# Nanobody mutations at a basic surface of ribosomal protein eL31

The site on large ribosomal subunit protein eL31, from TACK group archaea, posed a mixed chemical problem. Its strands and helices placed greasy phenylalanine and isoleucine side chains among arginines and lysines, so a binder had to cover nonpolar surface while accommodating positive charge.

Target sequence: MAEERKIFLRLGRIVREKYPRRRRAAGEVRTIRRIVARIMKIDQEKVKIDPLLNEIIWSRGNNPPRRLRISVEYDEEEGLATVKPLFE

Starting nanobody: DVQLVESGGGLVQAGGSLRVSCAASGRTDIVALYGWFRQAPGKEREFVAAIITEDGSTYYADSVKGRFTISRDSAKNTVYLQMNSLKPEDTAVYYCAASLYVVYDEIPNAEYYNYWGQGTQVTVSS

Here is the predicted structure of the unmutated complex.
Amino acid sequence: MAEERKIFLRLGRIVREKYPRRRRAAGEVRTIRRIVARIMKIDQEKVKIDPLLNEIIWSRGNNPPRRLRISVEYDEEEGLATVKPLFE
Amino acid sequence: DVQLVESGGGLVQAGGSLRVSCAASGRTDIVALYGWFRQAPGKEREFVAAIITEDGSTYYADSVKGRFTISRDSAKNTVYLQMNSLKPEDTAVYYCAASLYVVYDEIPNAEYYNYWGQGTQVTVSS
Repeated sequence: MAEERKIFLRLGRIVREKYPRRRRAAGEVRTIRRIVARIMKIDQEKVKIDPLLNEIIWSRGNNPPRRLRISVEYDEEEGLATVKPLFE
Repeated sequence: DVQLVESGGGLVQAGGSLRVSCAASGRTDIVALYGWFRQAPGKEREFVAAIITEDGSTYYADSVKGRFTISRDSAKNTVYLQMNSLKPEDTAVYYCAASLYVVYDEIPNAEYYNYWGQGTQVTVSS
């Protein structure tokens, strides 16, 4: 059925070394998708980024968060993982 | 990306203590979780202890709780495992491992670690 995983990610250097400044927010979204797909053992296209998380990543333009806590909810019926920000 | 080198293994009497170290180098700022695993002859590699780099939270296997302490010196990028009250069944090769992420509320699984050291032998004599 549905299951939830709470994950802490350190993204700063990975994103900043791989992506030029103009592309860092988009690069961080791609990086999160890749990591979550690996954790959940699913294709990246099955990973959906919640609009609120996307808003947080873009909130400072191309200066996305270096550290991020997320919640990943997996729907077995649809085979989809939804990635949301984790507030604690 | 991240290199891990263990040291400090050796022979110790049952009931004794030993500290093993893991020196991390390279892109250590990407590491979210350090872990110690061990593998005894004829057995599968098992989780021993882990420490989260962000807040220093620690996790231990039930078999080592109260006897082993994991710690980290962030200035030296070195992770330690202090092993007290050692038993012959603690005899194993001890491996340091590093992961780019932490899955909370789960026992760390060896398959989630991307970087591994070469191992250091710890032998506890009876």

All structures and outcomes were computed, with effects on binding inferred from modelled complexes rather than measured. Numbering is sequential along each chain, not an antibody scheme.

Initially, CDR3 residues Val102 and Tyr104 made backbone hydrogen bonds with target Phe8 and Lys6, while binder Glu106 and Glu111 formed salt bridges with target Arg5 and Lys41. CDR1 and CDR2 lay around target Phe8, Arg10 and Arg13. Each round was compared with the parent sequence, the best design up to that point.

## Round 1: V31Y

V31Y, in CDR1, was computed to be strongly favorable and became the parent sequence. Both valine and tyrosine only grazed target Arg10, so direct contact did not explain the gain. Elsewhere, binder Leu100 gained a backbone hydrogen bond with target Arg10 and Val103 reached target Ile39, while Asp29, Ile30 and Thr53 each lost a contact. The ring may have acted indirectly, by reseating the loops.

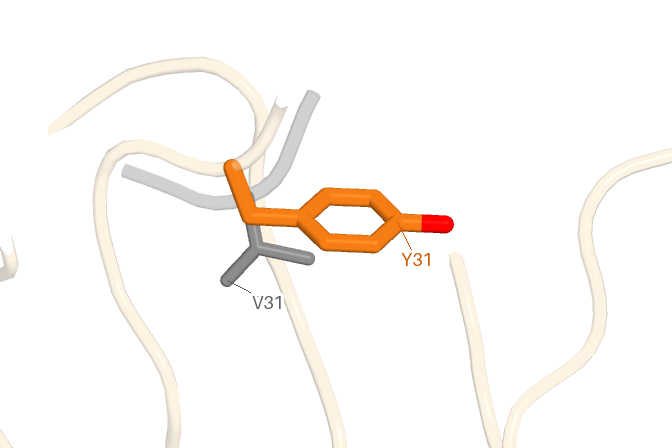
V31Y, with the old side chain gray and the new one orange; target residues, blue in the close-ups, are too distant to appear here. Only one of the repeated predictions is pictured each time, with dashes for its possible hydrogen bonds; the text goes by what most predictions agree on, which may be fewer bonds.

## Round 2: Y31L/Y115S

The predicted effect of Y31L/Y115S was strongly negative, and no reliable complex emerged. Tyr31 had scarcely met the target, and Tyr115 in CDR3 had no consistent contact with it. Either ring may have supported the binder's loops.

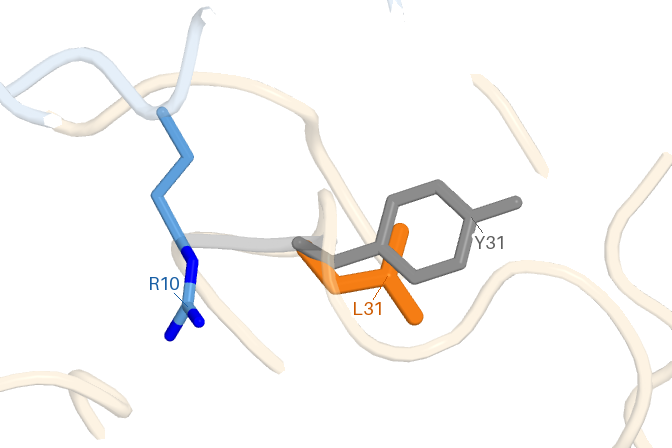
Y31L beside target Arg10.

## Round 3: E54Y/Y101F

E54Y/Y101F was predicted to bind more weakly. In CDR2, Tyr54 still lay against target Phe8 but replaced the salt bridge to target Arg69 with a hydrogen bond. In CDR3, Phe101 kept the tyrosine's packing against target Leu9, Ile35 and Ile39. Losing the charge or the hydroxyl may have outweighed new hydrogen bonds from binder Thr53 and Tyr112.

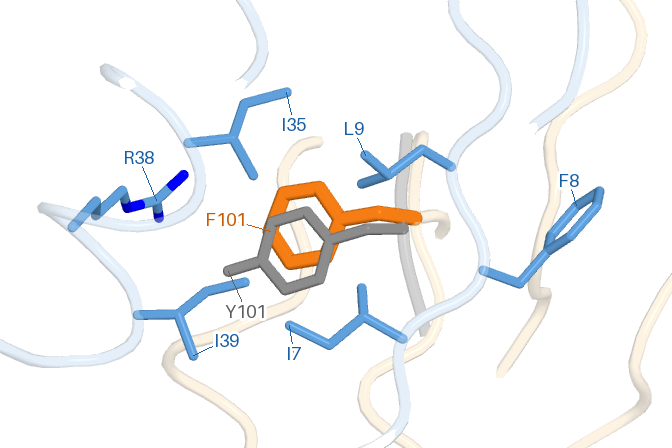
Y101F among target Ile7, Phe8, Leu9, Ile35, Arg38 and Ile39.

## Round 4: D29W/E54V/V103Q

D29W/E54V/V103Q was computed to be highly unfavorable and could not be placed with confidence. It removed two acids facing a basic surface and put a polar amide where Val103 had nestled against target Arg5, Ile7 and Ile39. Any of these mutations could have been responsible.

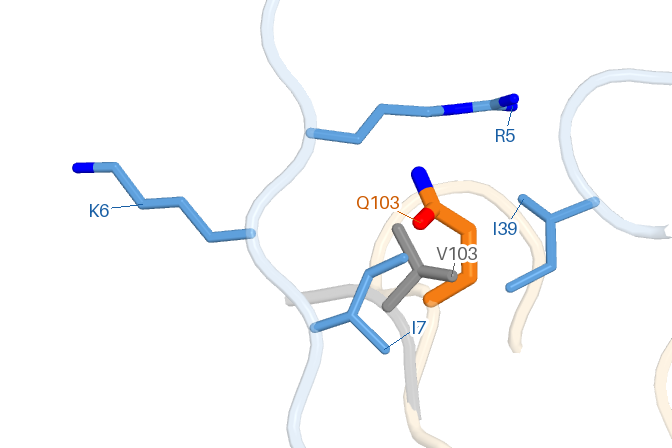
V103Q overlaid on the earlier design's pose, with target Arg5, Lys6, Ile7 and Ile39.

## Round 5: A32L

A32L alone was predicted to be strongly deleterious, leaving the binding mode uncertain. Ala32, in CDR1, had rested against target Phe8. Since leucine is also nonpolar, the likely problem was a lack of room.

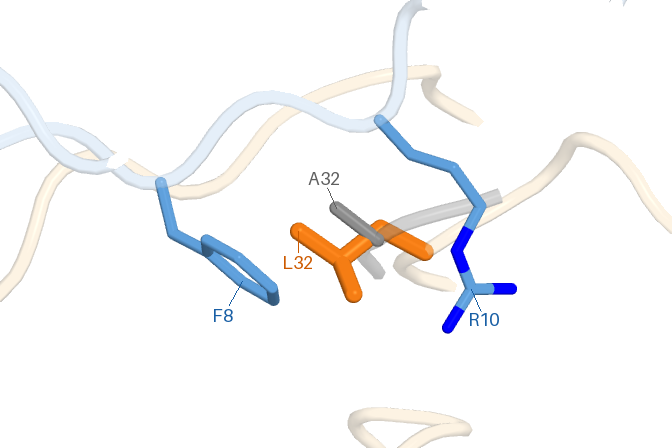
A32L with target Phe8 and Arg10.

## Round 6: D29Q/E54M/N114D

D29Q/E54M/N114D was predicted to be neutral and was not kept. Position 29 traded a backbone hydrogen bond to target Arg10 for bonds to the backbone of target Arg13 and Ile14. Met54 lay against target Phe8 and Arg69 without a salt bridge, while Asp114 formed one with target Arg38. Gains and losses may have cancelled, and an acid at 54 appeared dispensable in this combination.

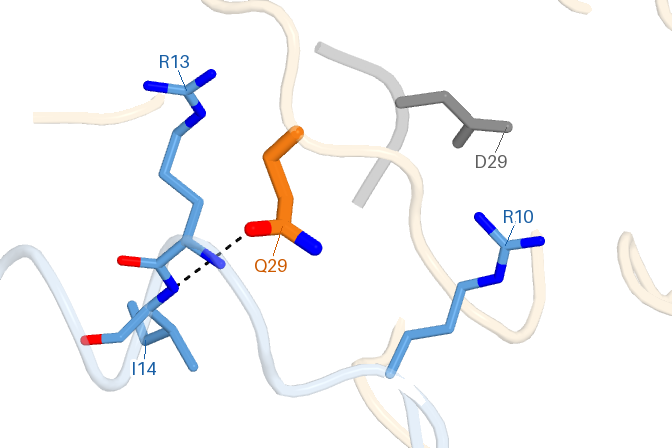
D29Q near target Arg10, Arg13 and Ile14.

## Round 7: D29E

D29E left predicted binding essentially unchanged and was set aside. The longer acid formed a salt bridge with target Arg13, but lost the backbone bond to target Arg10 and approached target Glu17. That like-charge repulsion may have offset the new ion pair.

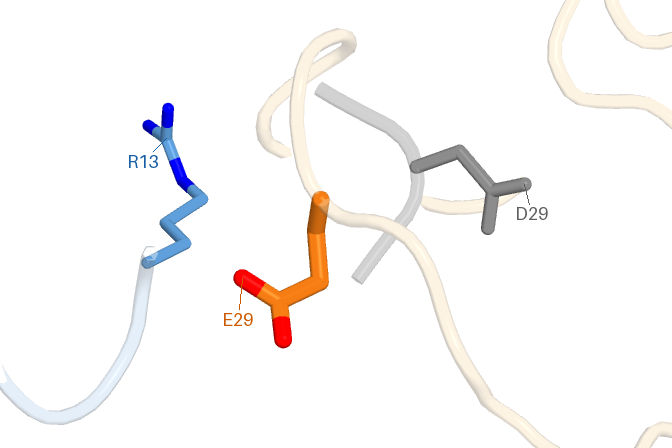
D29E and target Arg13, with the old binder overlaid on the new pose.

## Round 8: Y31D/Y104N/E111D

Y31D/Y104N/E111D was predicted to bind far more weakly, with no dependable pose. Besides removing Tyr31, it stripped the Tyr104 ring from target Lys6, Ile7 and Phe8 and shortened the acid that had reached target Lys41. The individual costs could not be separated.

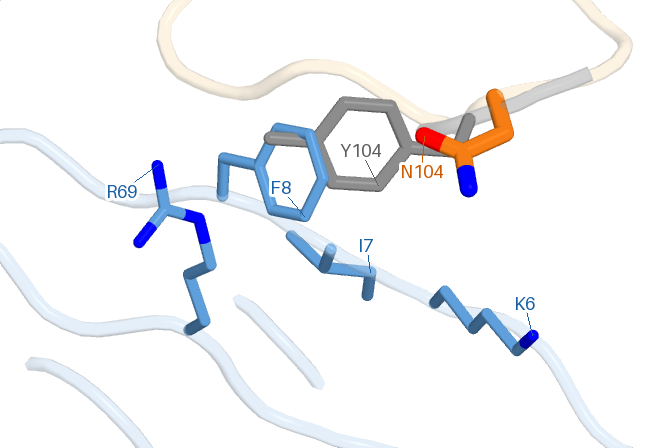
Y104N with target Lys6, Ile7, Phe8 and Arg69.

## Round 9: L100R

The predicted effect of L100R was negligible, so leucine stayed. Arginine preserved the backbone bond with target Arg10 and the packing against target Ile14, despite bringing positive charge near target Arg38. Its aliphatic stem probably stood in for leucine.

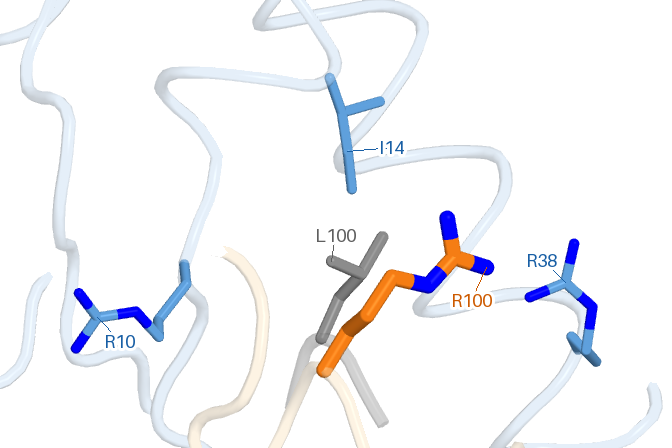
L100R with target Arg10, Ile14 and Arg38.

## Round 10: Y31N/Y104N

Y31N/Y104N was computed to be very unfavorable, again without a credible complex. Glu111 was intact this time, so replacing the two tyrosines with small polar residues sufficed for a large predicted loss. Which ring mattered more remained unresolved.

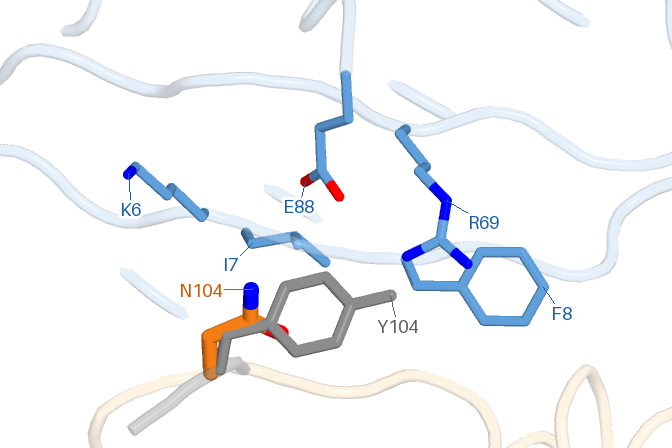
Y104N with target Lys6, Ile7, Phe8, Arg69 and Glu88.

## Round 11: T53D/Y104S

T53D/Y104S was predicted to be deleterious. Asp53 turned a marginal CDR2 contact with target Arg10 into a salt bridge, and Ser104 kept the backbone pairing with target Lys6. However, position 104 lost contact with target Ile7, and binder Ala32 and Glu54 came away from target Phe8. Reduced nonpolar packing plausibly outweighed the added ion pair.

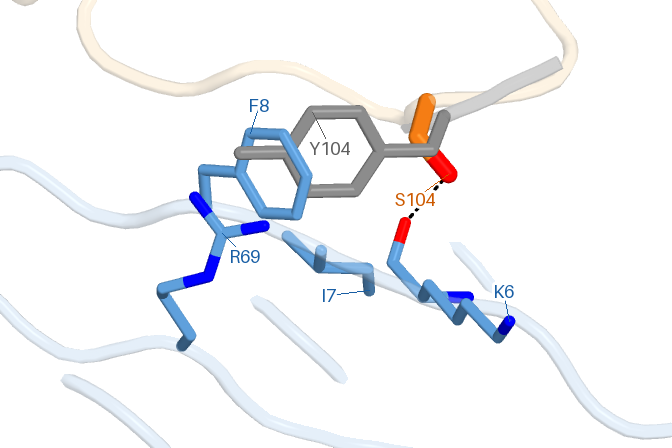
Y104S with target Lys6, Ile7, Phe8 and Arg69.

## Round 12: A32I/E54A/V102L

For A32I/E54A/V102L, the predicted effect was sharply negative and the pose uncertain. All three original residues had touched target Phe8, and two were enlarged. Crowding would fit the A32L result, although the Glu54 salt bridge was also removed.

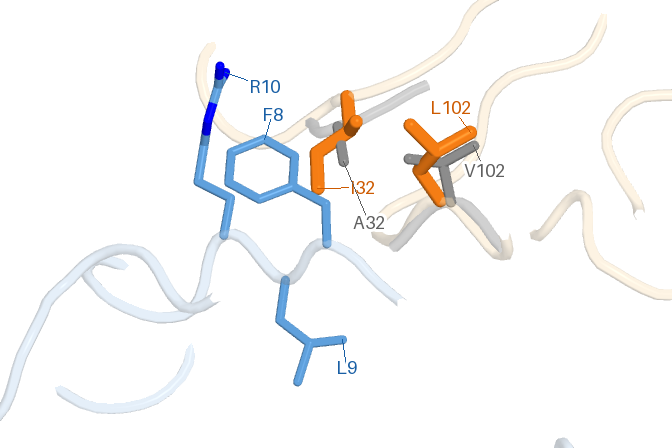
V102L and A32I with target Phe8, Leu9 and Arg10.

## Round 13: I30E/E54D

I30E/E54D was predicted to bind more tightly and became the parent sequence. Glu30, in CDR1, lay against target Arg13 as isoleucine had. Asp54 stayed on target Phe8, its salt bridge moving from target Arg69 to Arg67. Extra negative charge probably suited this basic region, but neither mutation was tested alone.

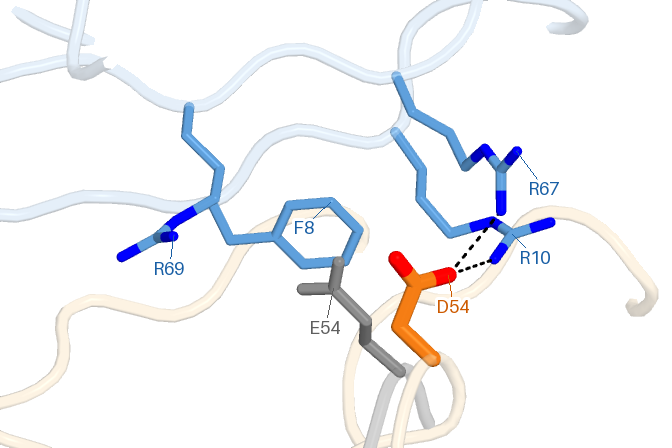
E54D with target Phe8, Arg10, Arg67 and Arg69.

## Round 14: A32Q/D54S/D105G

A32Q/D54S/D105G was predicted to be severely deleterious, and its placement was unreliable. It enlarged Ala32, which had touched target Phe8 and Arg10, and removed the salt bridge from Asp54. Asp105 had made no lasting contact. Crowding at 32 was again a plausible contributor.

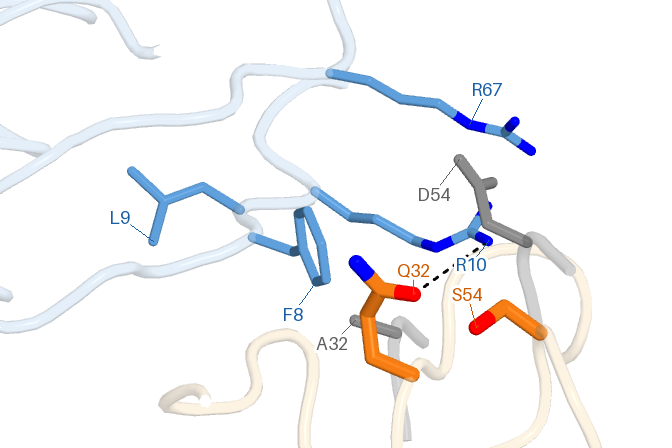
A32Q and D54S with target Phe8, Leu9, Arg10 and Arg67.

## Round 15: A110S/Y112F

A110S/Y112F, in CDR3, was predicted to be neutral and was not retained. Position 110 made no stable contact in either form. Phe112 lost the hydrogen bond to target Arg5 but still packed against target Ile39, suggesting that the hydroxyl contributed little.

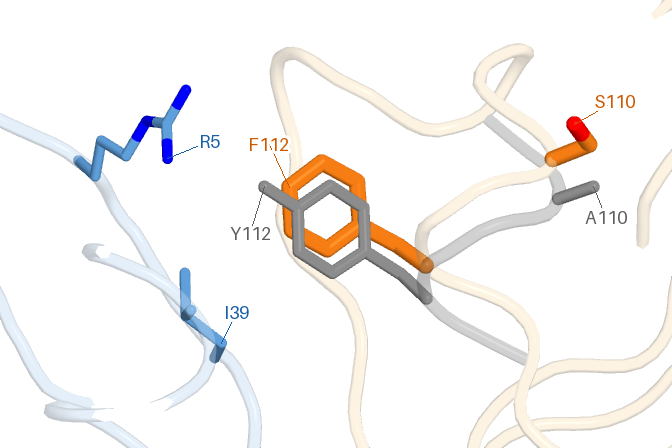
Y112F and A110S with target Arg5 and Ile39.

## Round 16: S99G/D105N/Y112F

S99G/D105N/Y112F was computed to be favorable and was carried forward. Phe112 behaved as before, positions 99 and 105 had no consistent target contact before or after, and framework Val2 newly touched target Arg13. The previous round hinted that Y112F was not the cause, but the contacts offered no clear explanation. A change in CDR3 conformation was one possibility.

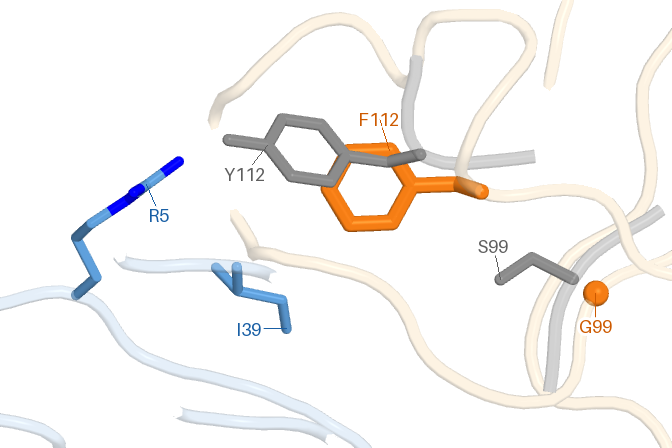
Y112F and S99G with target Arg5 and Ile39.

## The resulting design

The best design carried I30E/V31Y/E54D/S99G/D105N/Y112F. It was predicted to bind far more tightly than the starting nanobody, through a confidently modelled interface.

Final sequence: DVQLVESGGGLVQAGGSLRVSCAASGRTDEYALYGWFRQAPGKEREFVAAIITDDGSTYYADSVKGRFTISRDSAKNTVYLQMNSLKPEDTAVYYCAAGLYVVYNEIPNAEFYNYWGQGTQVTVSS

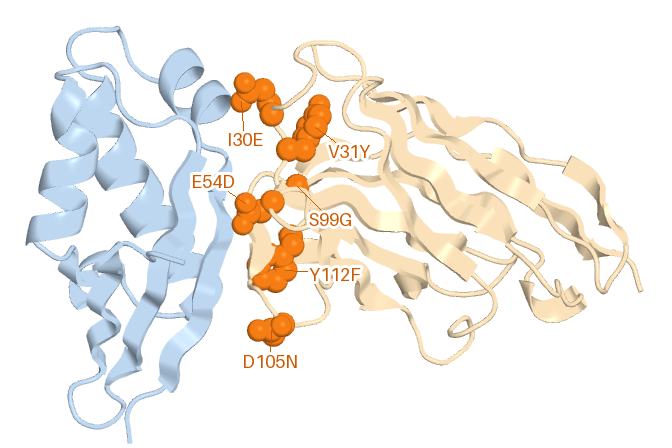
The whole final complex, with the target pale blue, the binder pale orange and side chains that differ from the start as orange spheres.

## What the predictions favored

The predictions favored a CDR3 whose backbone at 100, 102 and 104 paired with target Arg10, Phe8 and Lys6. Tyr101, Val103 and an aromatic ring at 112 covered the nonpolar patch around target Ile39, while Tyr104 lay along the strand. Alanine at 32 and valine at 102 fitted against target Phe8, and tyrosine was preferred at 31 despite minimal contact.

Acids suited the basic rim. In the final model, binder Asp29, Asp54, Glu106 and Glu111 paired with target Arg10, Arg69, Arg5 and Lys41, respectively, and Glu30 lay against target Arg13. A new salt bridge did not by itself ensure a predicted gain, particularly near target Glu17.

The clearest thing to avoid was bulk at 32. Every variant lacking Tyr31 or Tyr104 was also predicted to be worse than its parent sequence, although each of those carried other mutations too.